A tyrosine on a target helix, flanked in sequence by a leucine and a nearby lysine, marks this site on an aspartate/glutamate racemase family protein from Enterobacteriaceae. All structures and outcomes here are computed, so read every binding effect as a prediction.

Target sequence: MKKLGLIGGTGPESTLLYYRKFVYEANKRIGDTFFPSLTIESINVYDVLAMCGREDYEALTKYLAKAVGNLVAAGAEVVALTGNTPHIVFNELQSCTTVPLTCSPLISTPRC

Starting minibinder, 93 residues: GNFKKEIFKQFVRSQGIFLRKIIRYVLSDDDDEDLNDYFASIDEDDEEVEAFADDFLDDAENMPGTSVDNIVDYDGDDPDIYQFNGDLIIVPQ

A model of the two together, with the target as the first chain:
Amino acid sequence: MKKLGLIGGTGPESTLLYYRKFVYEANKRIGDTFFPSLTIESINVYDVLAMCGREDYEALTKYLAKAVGNLVAAGAEVVALTGNTPHIVFNELQSCTTVPLTCSPLISTPRC
Amino acid sequence: GNFKKEIFKQFVRSQGIFLRKIIRYVLSDDDDEDLNDYFASIDEDDEEVEAFADDFLDDAENMPGTSVDNIVDYDGDDPDIYQFNGDLIIVPQ
């Protein structure tokens, strides 16, 4: 079993949903007395939006890499990033750590 | 139309499927498994995966600040990008 690190705050309501579903689904699968280990680095989504808005992807990479570093320092063995924003810099971000990173996939939306 | 509602459903369901894959990977006893290979091996059409995604969507729709009303057009140069609670939703054409 691995320790999950989650980059949250993007937005905070979705982070609460992830936390609840993660804990109780793991409890359901493992047993009545089990809650999984988890660490959350809650970041400021408005900083992320500002970096994206000015297309400063070097700053975005550094900002997210610091959050990943905090999670790894807390013992995360896998780091998950929610939403689609990390796709912009994912390859650069993965190169900054040896801990496996993953982010949510892009969606495919019917047009009609 | 309900285009934003469809984007909301697709995005939130994708987050649910993603979380389901994370849970399985974290709880796996196979420490040799590559994360990307593990995620690729999961059948997204599996009944358990789809049920989890539907439940996740239901929970999101009942949670303040995670409704379709929070999806707005991104004010950049790309019309295929939307914003939801500060996160960018990228819709490939």

Each step alters the baseline, the best binder so far. Replacements are always in the binder, and residues written like Tyr18 belong to the target unless marked otherwise.

## Step 1: Position 91

Valine 91, on strand 2, rests against Ile107 and Thr109. Would replacing it with isoleucine make predicted binding better or worse?

Result: Neither; the baseline stays. The slightly longer side chain reaches the same partners.

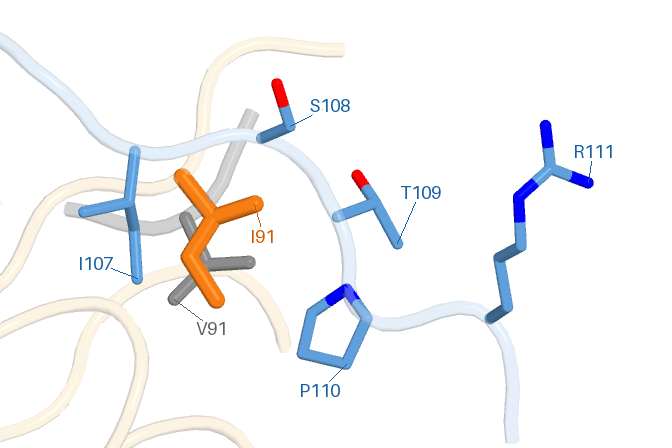
Valine 91 to isoleucine near Ile107 and Thr109, with the old side chain gray, the new orange and the target blue. Here and below, any dashes link polar atoms that lie close in one sampled model; a bond that most other predictions lack is treated as absent in the text.

## Step 2: Position 83

Glutamine 83, on strand 1, contacts Leu49. Is glutamine 83 to valine likely to strengthen modeled binding?

Result: No, it is probably neutral and is not kept. Valine also meets Leu49, suggesting that the amide is dispensable.

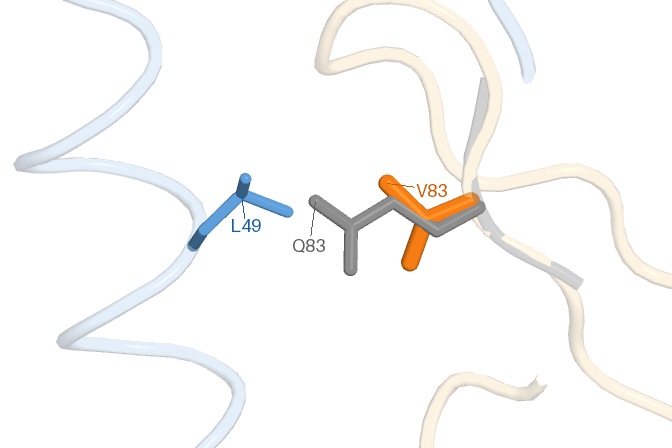
Glutamine 83 to valine beside Leu49.

## Step 3: Both strands

This step changes glutamine 83 to histidine, aspartate 87 to tyrosine, and isoleucines 89 and 90 to leucine. The old residues touch Leu49, the Gly83–Thr85 stretch, Ile107 and Asn84/Leu106, respectively. Is the set predicted to harm or help the complex?

Result: Roughly neutral; nothing carries forward. Histidine nearly loses Leu49, tyrosine trades aspartate's hydrogen bonds for contact with Ser14, and the leucines retain their partners.

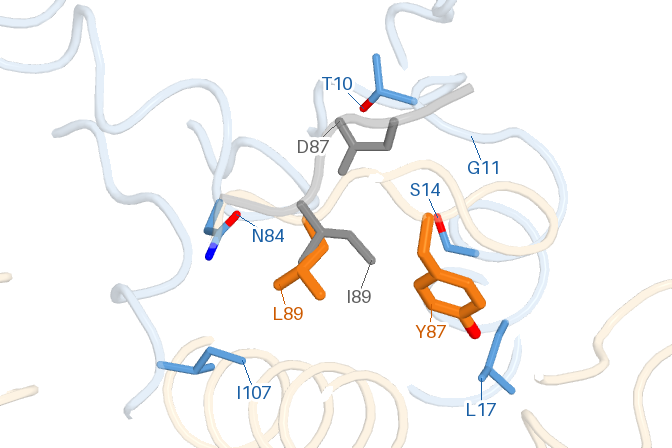
Aspartate 87 to tyrosine and isoleucine 89 to leucine near Ser14, Asn84 and Ile107, with the old binder overlaid on the new pose.

## Step 4: Positions 7, 20, 28 and 52

Isoleucine 7 grazes Ile107, arginine 20 sits near Arg29, serine 28 brushes Met1, and phenylalanine 52 covers Lys21 and Glu25. How would changing them to tryptophan, lysine, alanine and histidine, respectively, affect the modeled interaction?

Result: It likely wouldn't change, and the baseline stands. Tryptophan engages Ile107 and Thr109, and lysine pairs with Glu25, but histidine loses Lys21. Gains and losses may cancel.

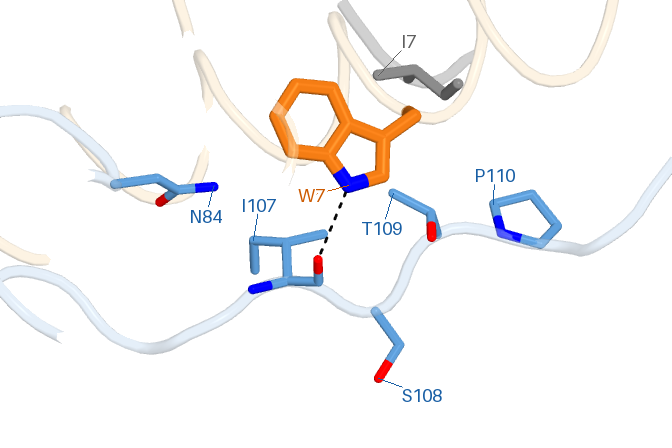
Isoleucine 7 to tryptophan near Ile107 and Thr109.

## Step 5: Position 74

Loop tyrosine 74 just reaches Cys52 and Gly53. Would a phenylalanine here be expected to bind better or worse?

Result: About the same, so tyrosine stays. The ring settles against Leu49, Cys52 and Gly53 without evident benefit.

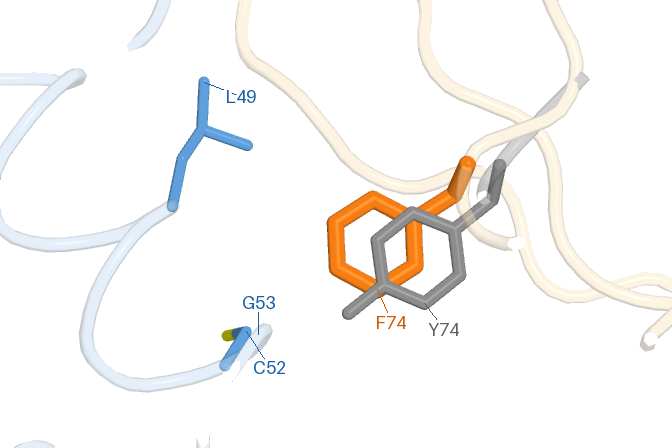
Tyrosine 74 to phenylalanine beside Leu49, Cys52 and Gly53.

## Step 6: Positions 6, 60 and 92

Glutamate 6 touches Pro110, alanine 60 grazes Leu17, and proline 92 meets Leu106. Are glutamate 6 to arginine, alanine 60 to tyrosine and proline 92 to asparagine likely to strengthen predicted binding?

Result: Yes, and all join the baseline. Arginine hydrogen-bonds to the Pro110 backbone, and tyrosine covers Ser14 and Leu17. Asparagine, which has the backbone NH that proline lacks, bonds with Ile107 and Ser108. Any of these could contribute.

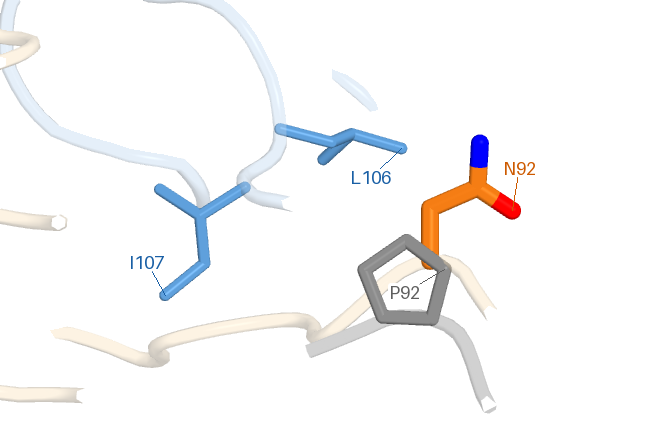
Proline 92 to asparagine beside Leu106 and Ile107.

## Step 7: Positions 14, 35 and 92

Serine 14 skims Pro105, leucine 35 lies on Pro100 and Thr102, and asparagine 92 bonds with Ile107 and Ser108. Are serine 14 to asparagine, leucine 35 to isoleucine and asparagine 92 to proline harmful or helpful in the model?

Result: Neither; none is adopted. Isoleucine keeps leucine's contacts. Proline forfeits the backbone bonds, perhaps offset by a new bond from position 14 to Leu106.

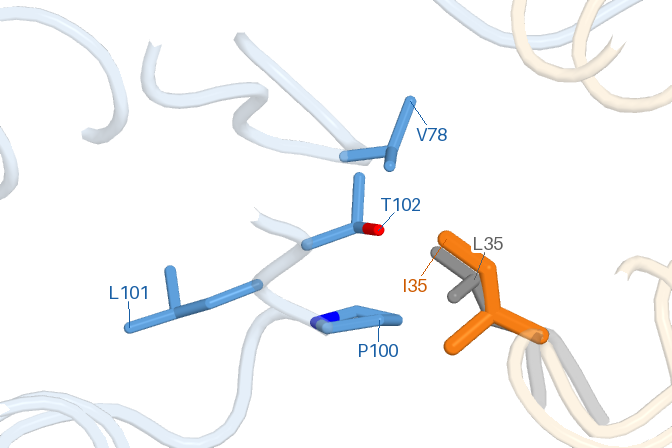
Leucine 35 to isoleucine near Pro100 and Thr102.

## Step 8: Helices 1 and 3

Arginine 6 bonds to Pro110, isoleucine 23 meets Phe22 and Glu25, glutamate 48 has no regular partner, and tyrosine 60 covers Ser14 and Leu17. How would valine, phenylalanine, threonine and leucine, in that order, change the predicted interaction?

Result: They would weaken it and are dropped. Positions 23 and 60 keep their partners, but valine cannot supply arginine's hydrogen bond, and the binder's Gln10 loses Thr109. Loosening of this end of helix 1 may be responsible.

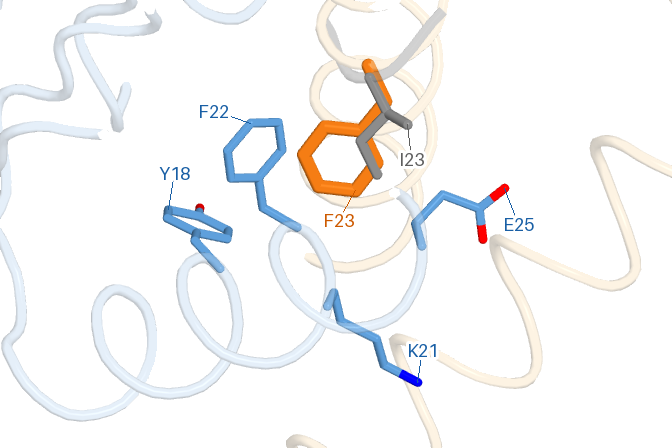
Isoleucine 23 to phenylalanine near Lys21, Phe22 and Glu25.

## Step 9: Position 9

Lysine 9, on helix 1, makes no lasting target contact. Would arginine make computed binding better or worse?

Result: Neither, so lysine remains. Arginine preserves the charge and likewise finds no partner.

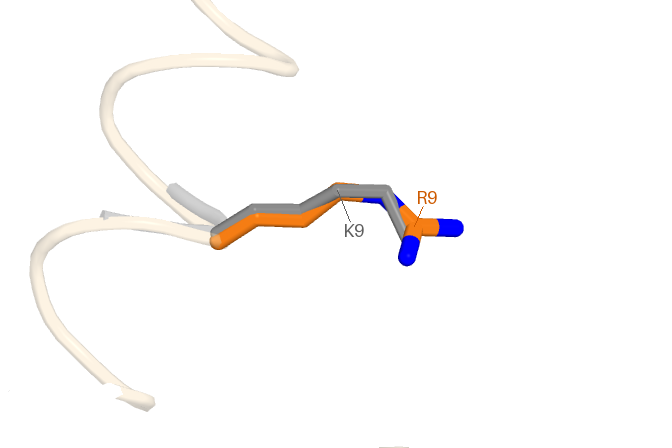
Lysine 9 to arginine, with no target residue close enough to draw.

## Step 10: Positions 10, 52 and 87

Glutamine 10 bonds to Ser108 and Thr109, phenylalanine 52 touches Glu25, and aspartate 87 bonds to Asn84 and Thr85. Are glutamine 10 to phenylalanine, phenylalanine 52 to histidine and aspartate 87 to glutamate likely to strengthen modeled binding?

Result: No, they probably weaken it, and the baseline holds. Position 10 loses its hydrogen bonds, histidine disengages, and the longer glutamate shifts to Gly11 and Ser14. The cost cannot be assigned to one replacement.

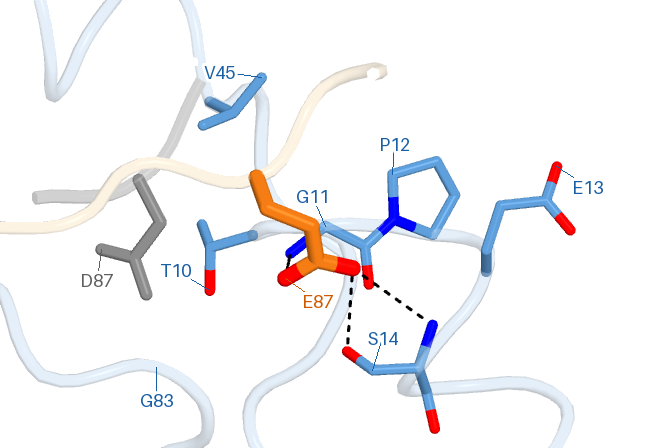
Aspartate 87 to glutamate near Thr10, Gly11 and Ser14.

## Step 11: Helix 1 and the loops

This step changes valine 12 to serine, threonine 66 to valine, asparagine 70 to aspartate and asparagine 85 to glutamine. Only the last touches the target, lightly, at Gly11 and Val45. Is the set predicted to be harmful or helpful?

Result: Helpful; it becomes the baseline. Valine now rests on Glu13 and glutamine grazes it, while positions 12 and 70 remain out of contact. These small changes do not clearly explain the gain.

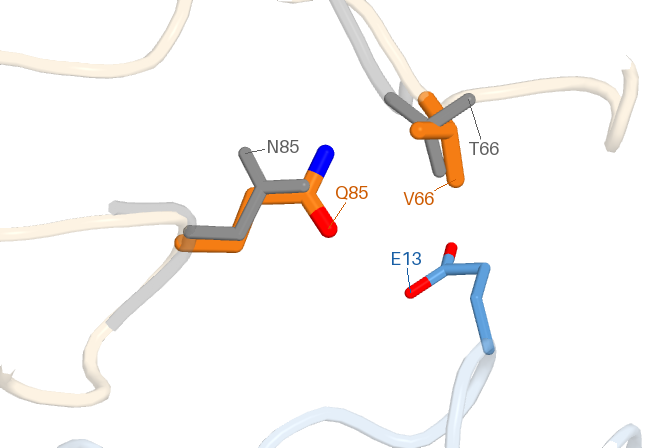
Asparagine 85 to glutamine and threonine 66 to valine near Glu13.

## Step 12: Position 10

Glutamine 10 hydrogen-bonds to Thr109. How would glutamine 10 to isoleucine change the computed interaction?

Result: Probably not at all, and glutamine stays. Isoleucine nestles against Ile107 and Thr109, so nonpolar contact apparently substitutes for the bond.

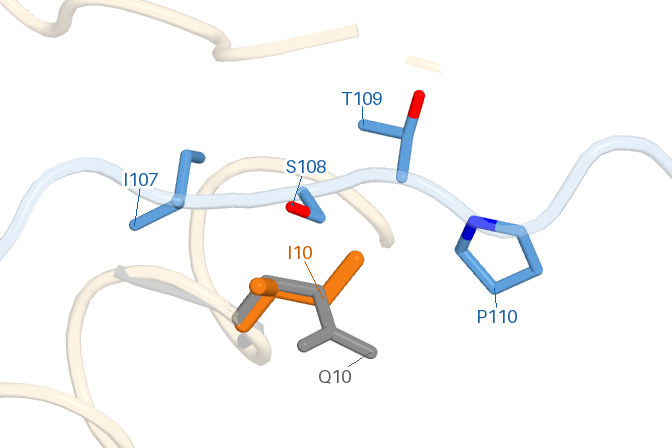
Glutamine 10 to isoleucine near Ile107 and Thr109.

## Step 13: Positions 52, 56 and 83

On helix 3, phenylalanine 52 covers Lys21 and Glu25, and phenylalanine 56 spans Leu17, Tyr18 and Lys21. Glutamine 83 meets Leu49. With arginine, isoleucine and asparagine there, respectively, would predicted binding be better or worse?

Result: Far worse; all are discarded. Arginine pairs with Glu25 but approaches the positive Lys28, isoleucine retains only Lys21, and asparagine hardly reaches Leu49. Uncovering Leu17 and Tyr18 is a plausible cause.

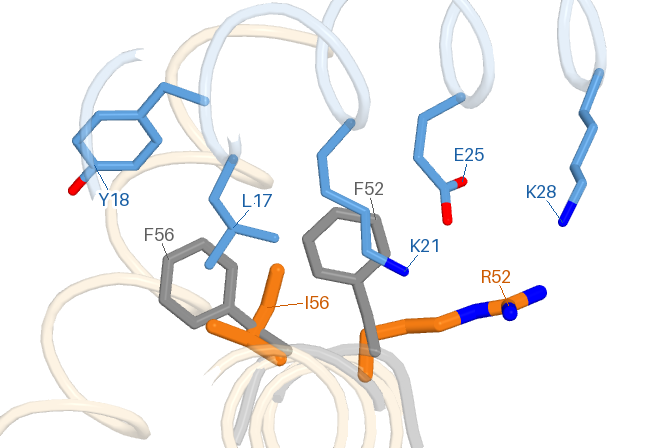
Phenylalanine 56 to isoleucine and phenylalanine 52 to arginine near Leu17, Tyr18, Lys21, Glu25 and Lys28.

## Step 14: Positions 56, 90 and 91

Phenylalanine 56 spans Leu17, Tyr18 and Lys21, isoleucine 90 bonds through its backbone to Asn84 and Ile107, and valine 91 touches Ile107. Are tyrosine, tryptophan and tyrosine, respectively, expected to strengthen binding?

Result: No, they are probably neutral and are not retained. The ring at 56 still covers Leu17 and Tyr18, and position 91 keeps Ile107. Tryptophan exchanges backbone bonds for broader packing.

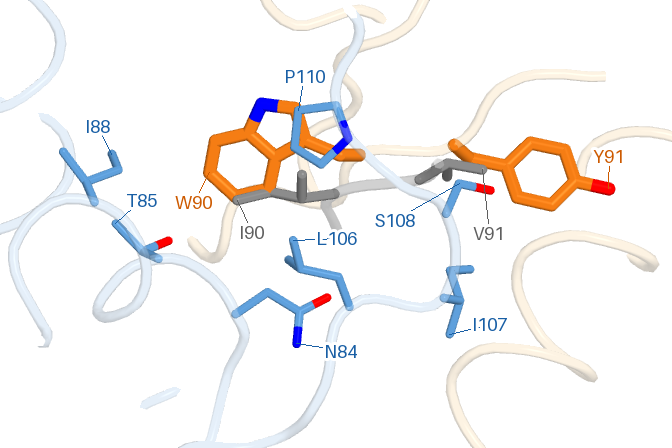
Isoleucine 90 to tryptophan and valine 91 to tyrosine near Asn84, Leu106 and Ile107.

## Step 15: Position 87

Aspartate 87 touches Gly83 and bonds to Asn84 and Thr85. Is aspartate 87 to asparagine harmful or helpful to the modeled complex?

Result: Helpful, and it enters the baseline. Asparagine bonds to the backbone at Thr10 and Asn84. An uncharged amide of similar size, able to donate hydrogen bonds as well as accept them, probably suits these loops better.

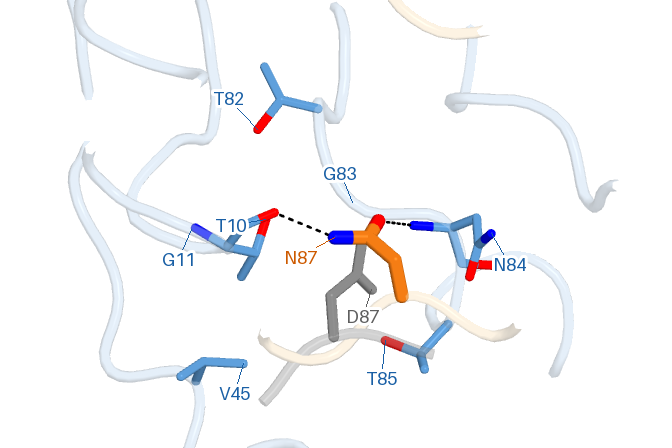
Aspartate 87 to asparagine near Thr10, Asn84 and Thr85.

## Step 16: Helix 1 and strand 2

Phenylalanine 18 lies between Tyr18 and the Thr102–Pro105 stretch, tyrosine 25 meets Lys2 and Val78, asparagine 87 bonds to Thr10 and Asn84, and isoleucine 89 touches Ile107. How would valine, tryptophan, glutamate and leucine, respectively, change the predicted interaction?

Result: They would weaken it greatly, so the baseline stands. Tryptophan and leucine preserve their contacts, but valine scarcely reaches the ring's former partners, and the binder's Gln15 loses its bonds to Tyr18 and Ser104. The emptied space and the restored charge at 87 are both suspects.

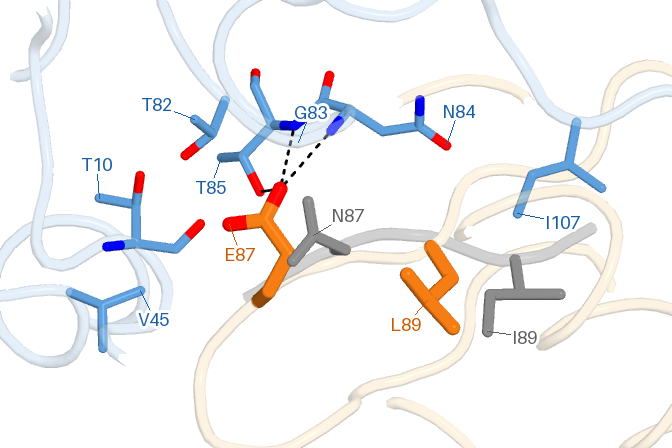
Asparagine 87 to glutamate and isoleucine 89 to leucine near Asn84, Thr85 and Ile107.

## Step 17: Positions 23, 59 and 91

Isoleucine 23 meets Phe22 and Glu25, aspartate 59 forms a salt bridge with Lys21, and valine 91 touches Arg111. Would leucine, tyrosine and leucine, respectively, give better or worse predicted binding?

Result: Worse; none is kept. Leucine 23 extends to Ala26 and Arg29, leucine 91 moves to Ile107, and tyrosine lies on Leu17 and Arg20. Losing the Lys21 bridge, along with one from the binder's Arg20 to Glu25, may explain the decline.

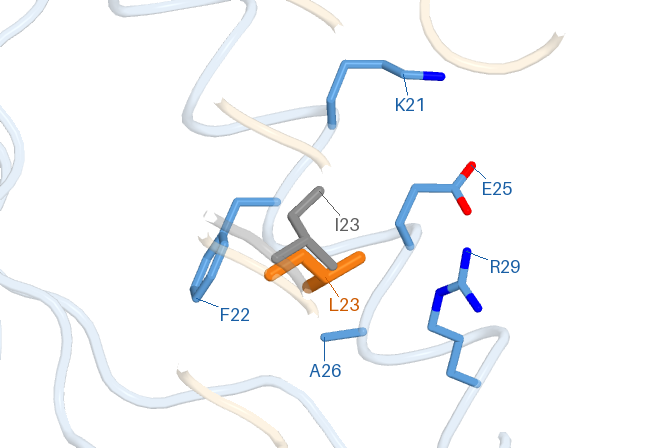
Isoleucine 23 to leucine near Phe22, Glu25, Ala26 and Arg29.

## Step 18: Position 56

Phenylalanine 56 still spans Leu17, Tyr18 and Lys21. Is phenylalanine 56 to arginine likely to strengthen modeled binding?

Result: No, it probably weakens it greatly, and phenylalanine stays. Arginine loses Tyr18 and puts positive charge beside Lys21. Together with the isoleucine and tyrosine variants, this suggests a need for an aromatic ring.

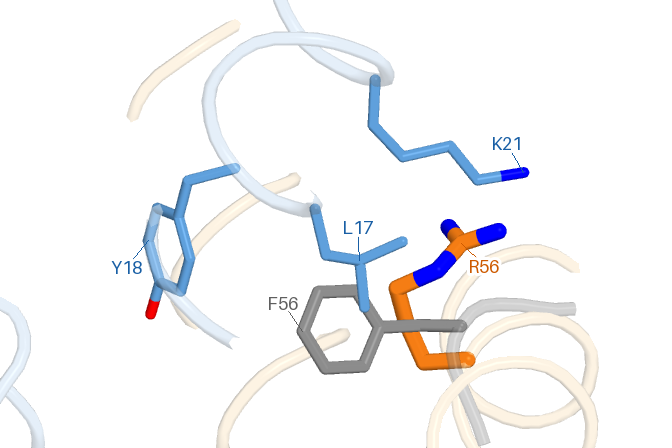
Phenylalanine 56 to arginine beside Leu17, Tyr18 and Lys21.

## What this target wants

The best design combines the replacements from steps 6, 11 and 15. It is predicted to bind far better than the starting binder, with a confidently modeled interface.

Final sequence: GNFKKRIFKQFSRSQGIFLRKIIRYVLSDDDDEDLNDYFASIDEDDEEVEAFADDFLDDYENMPGVSVDDIVDYDGDDPDIYQFQGNLIIVNQ

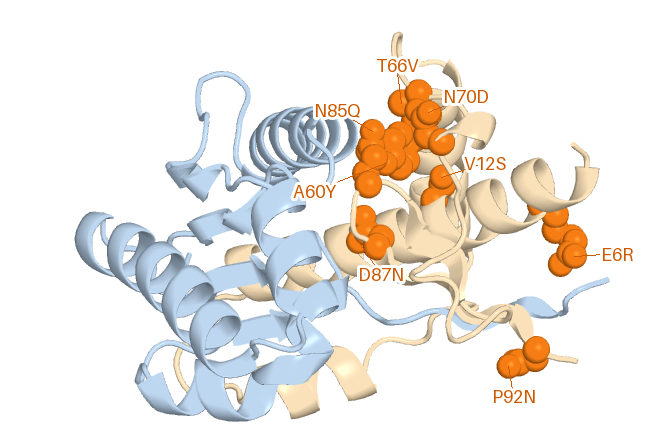
The final complex, with the target pale blue, the binder pale orange and side chains that differ from the start as orange spheres.

The predictions favor aromatic rings around the target's Tyr18, at binder position 56 and, less certainly, 18. They favor a small, neutral amide at 87, facing the Thr10 and Asn84 backbones. Grouped replacements also support an acid at 59 for Lys21, arginine at 6 for Pro110, and tyrosine at 60 over Leu17.

Binder positions 83 and 91 tolerate nonpolar substitutes, and position 10 accepts glutamine or isoleucine, but these alternatives bring no predicted gain. The models argue against shrinking the central rings, placing positive charge beside Lys21, or putting an acid at 87.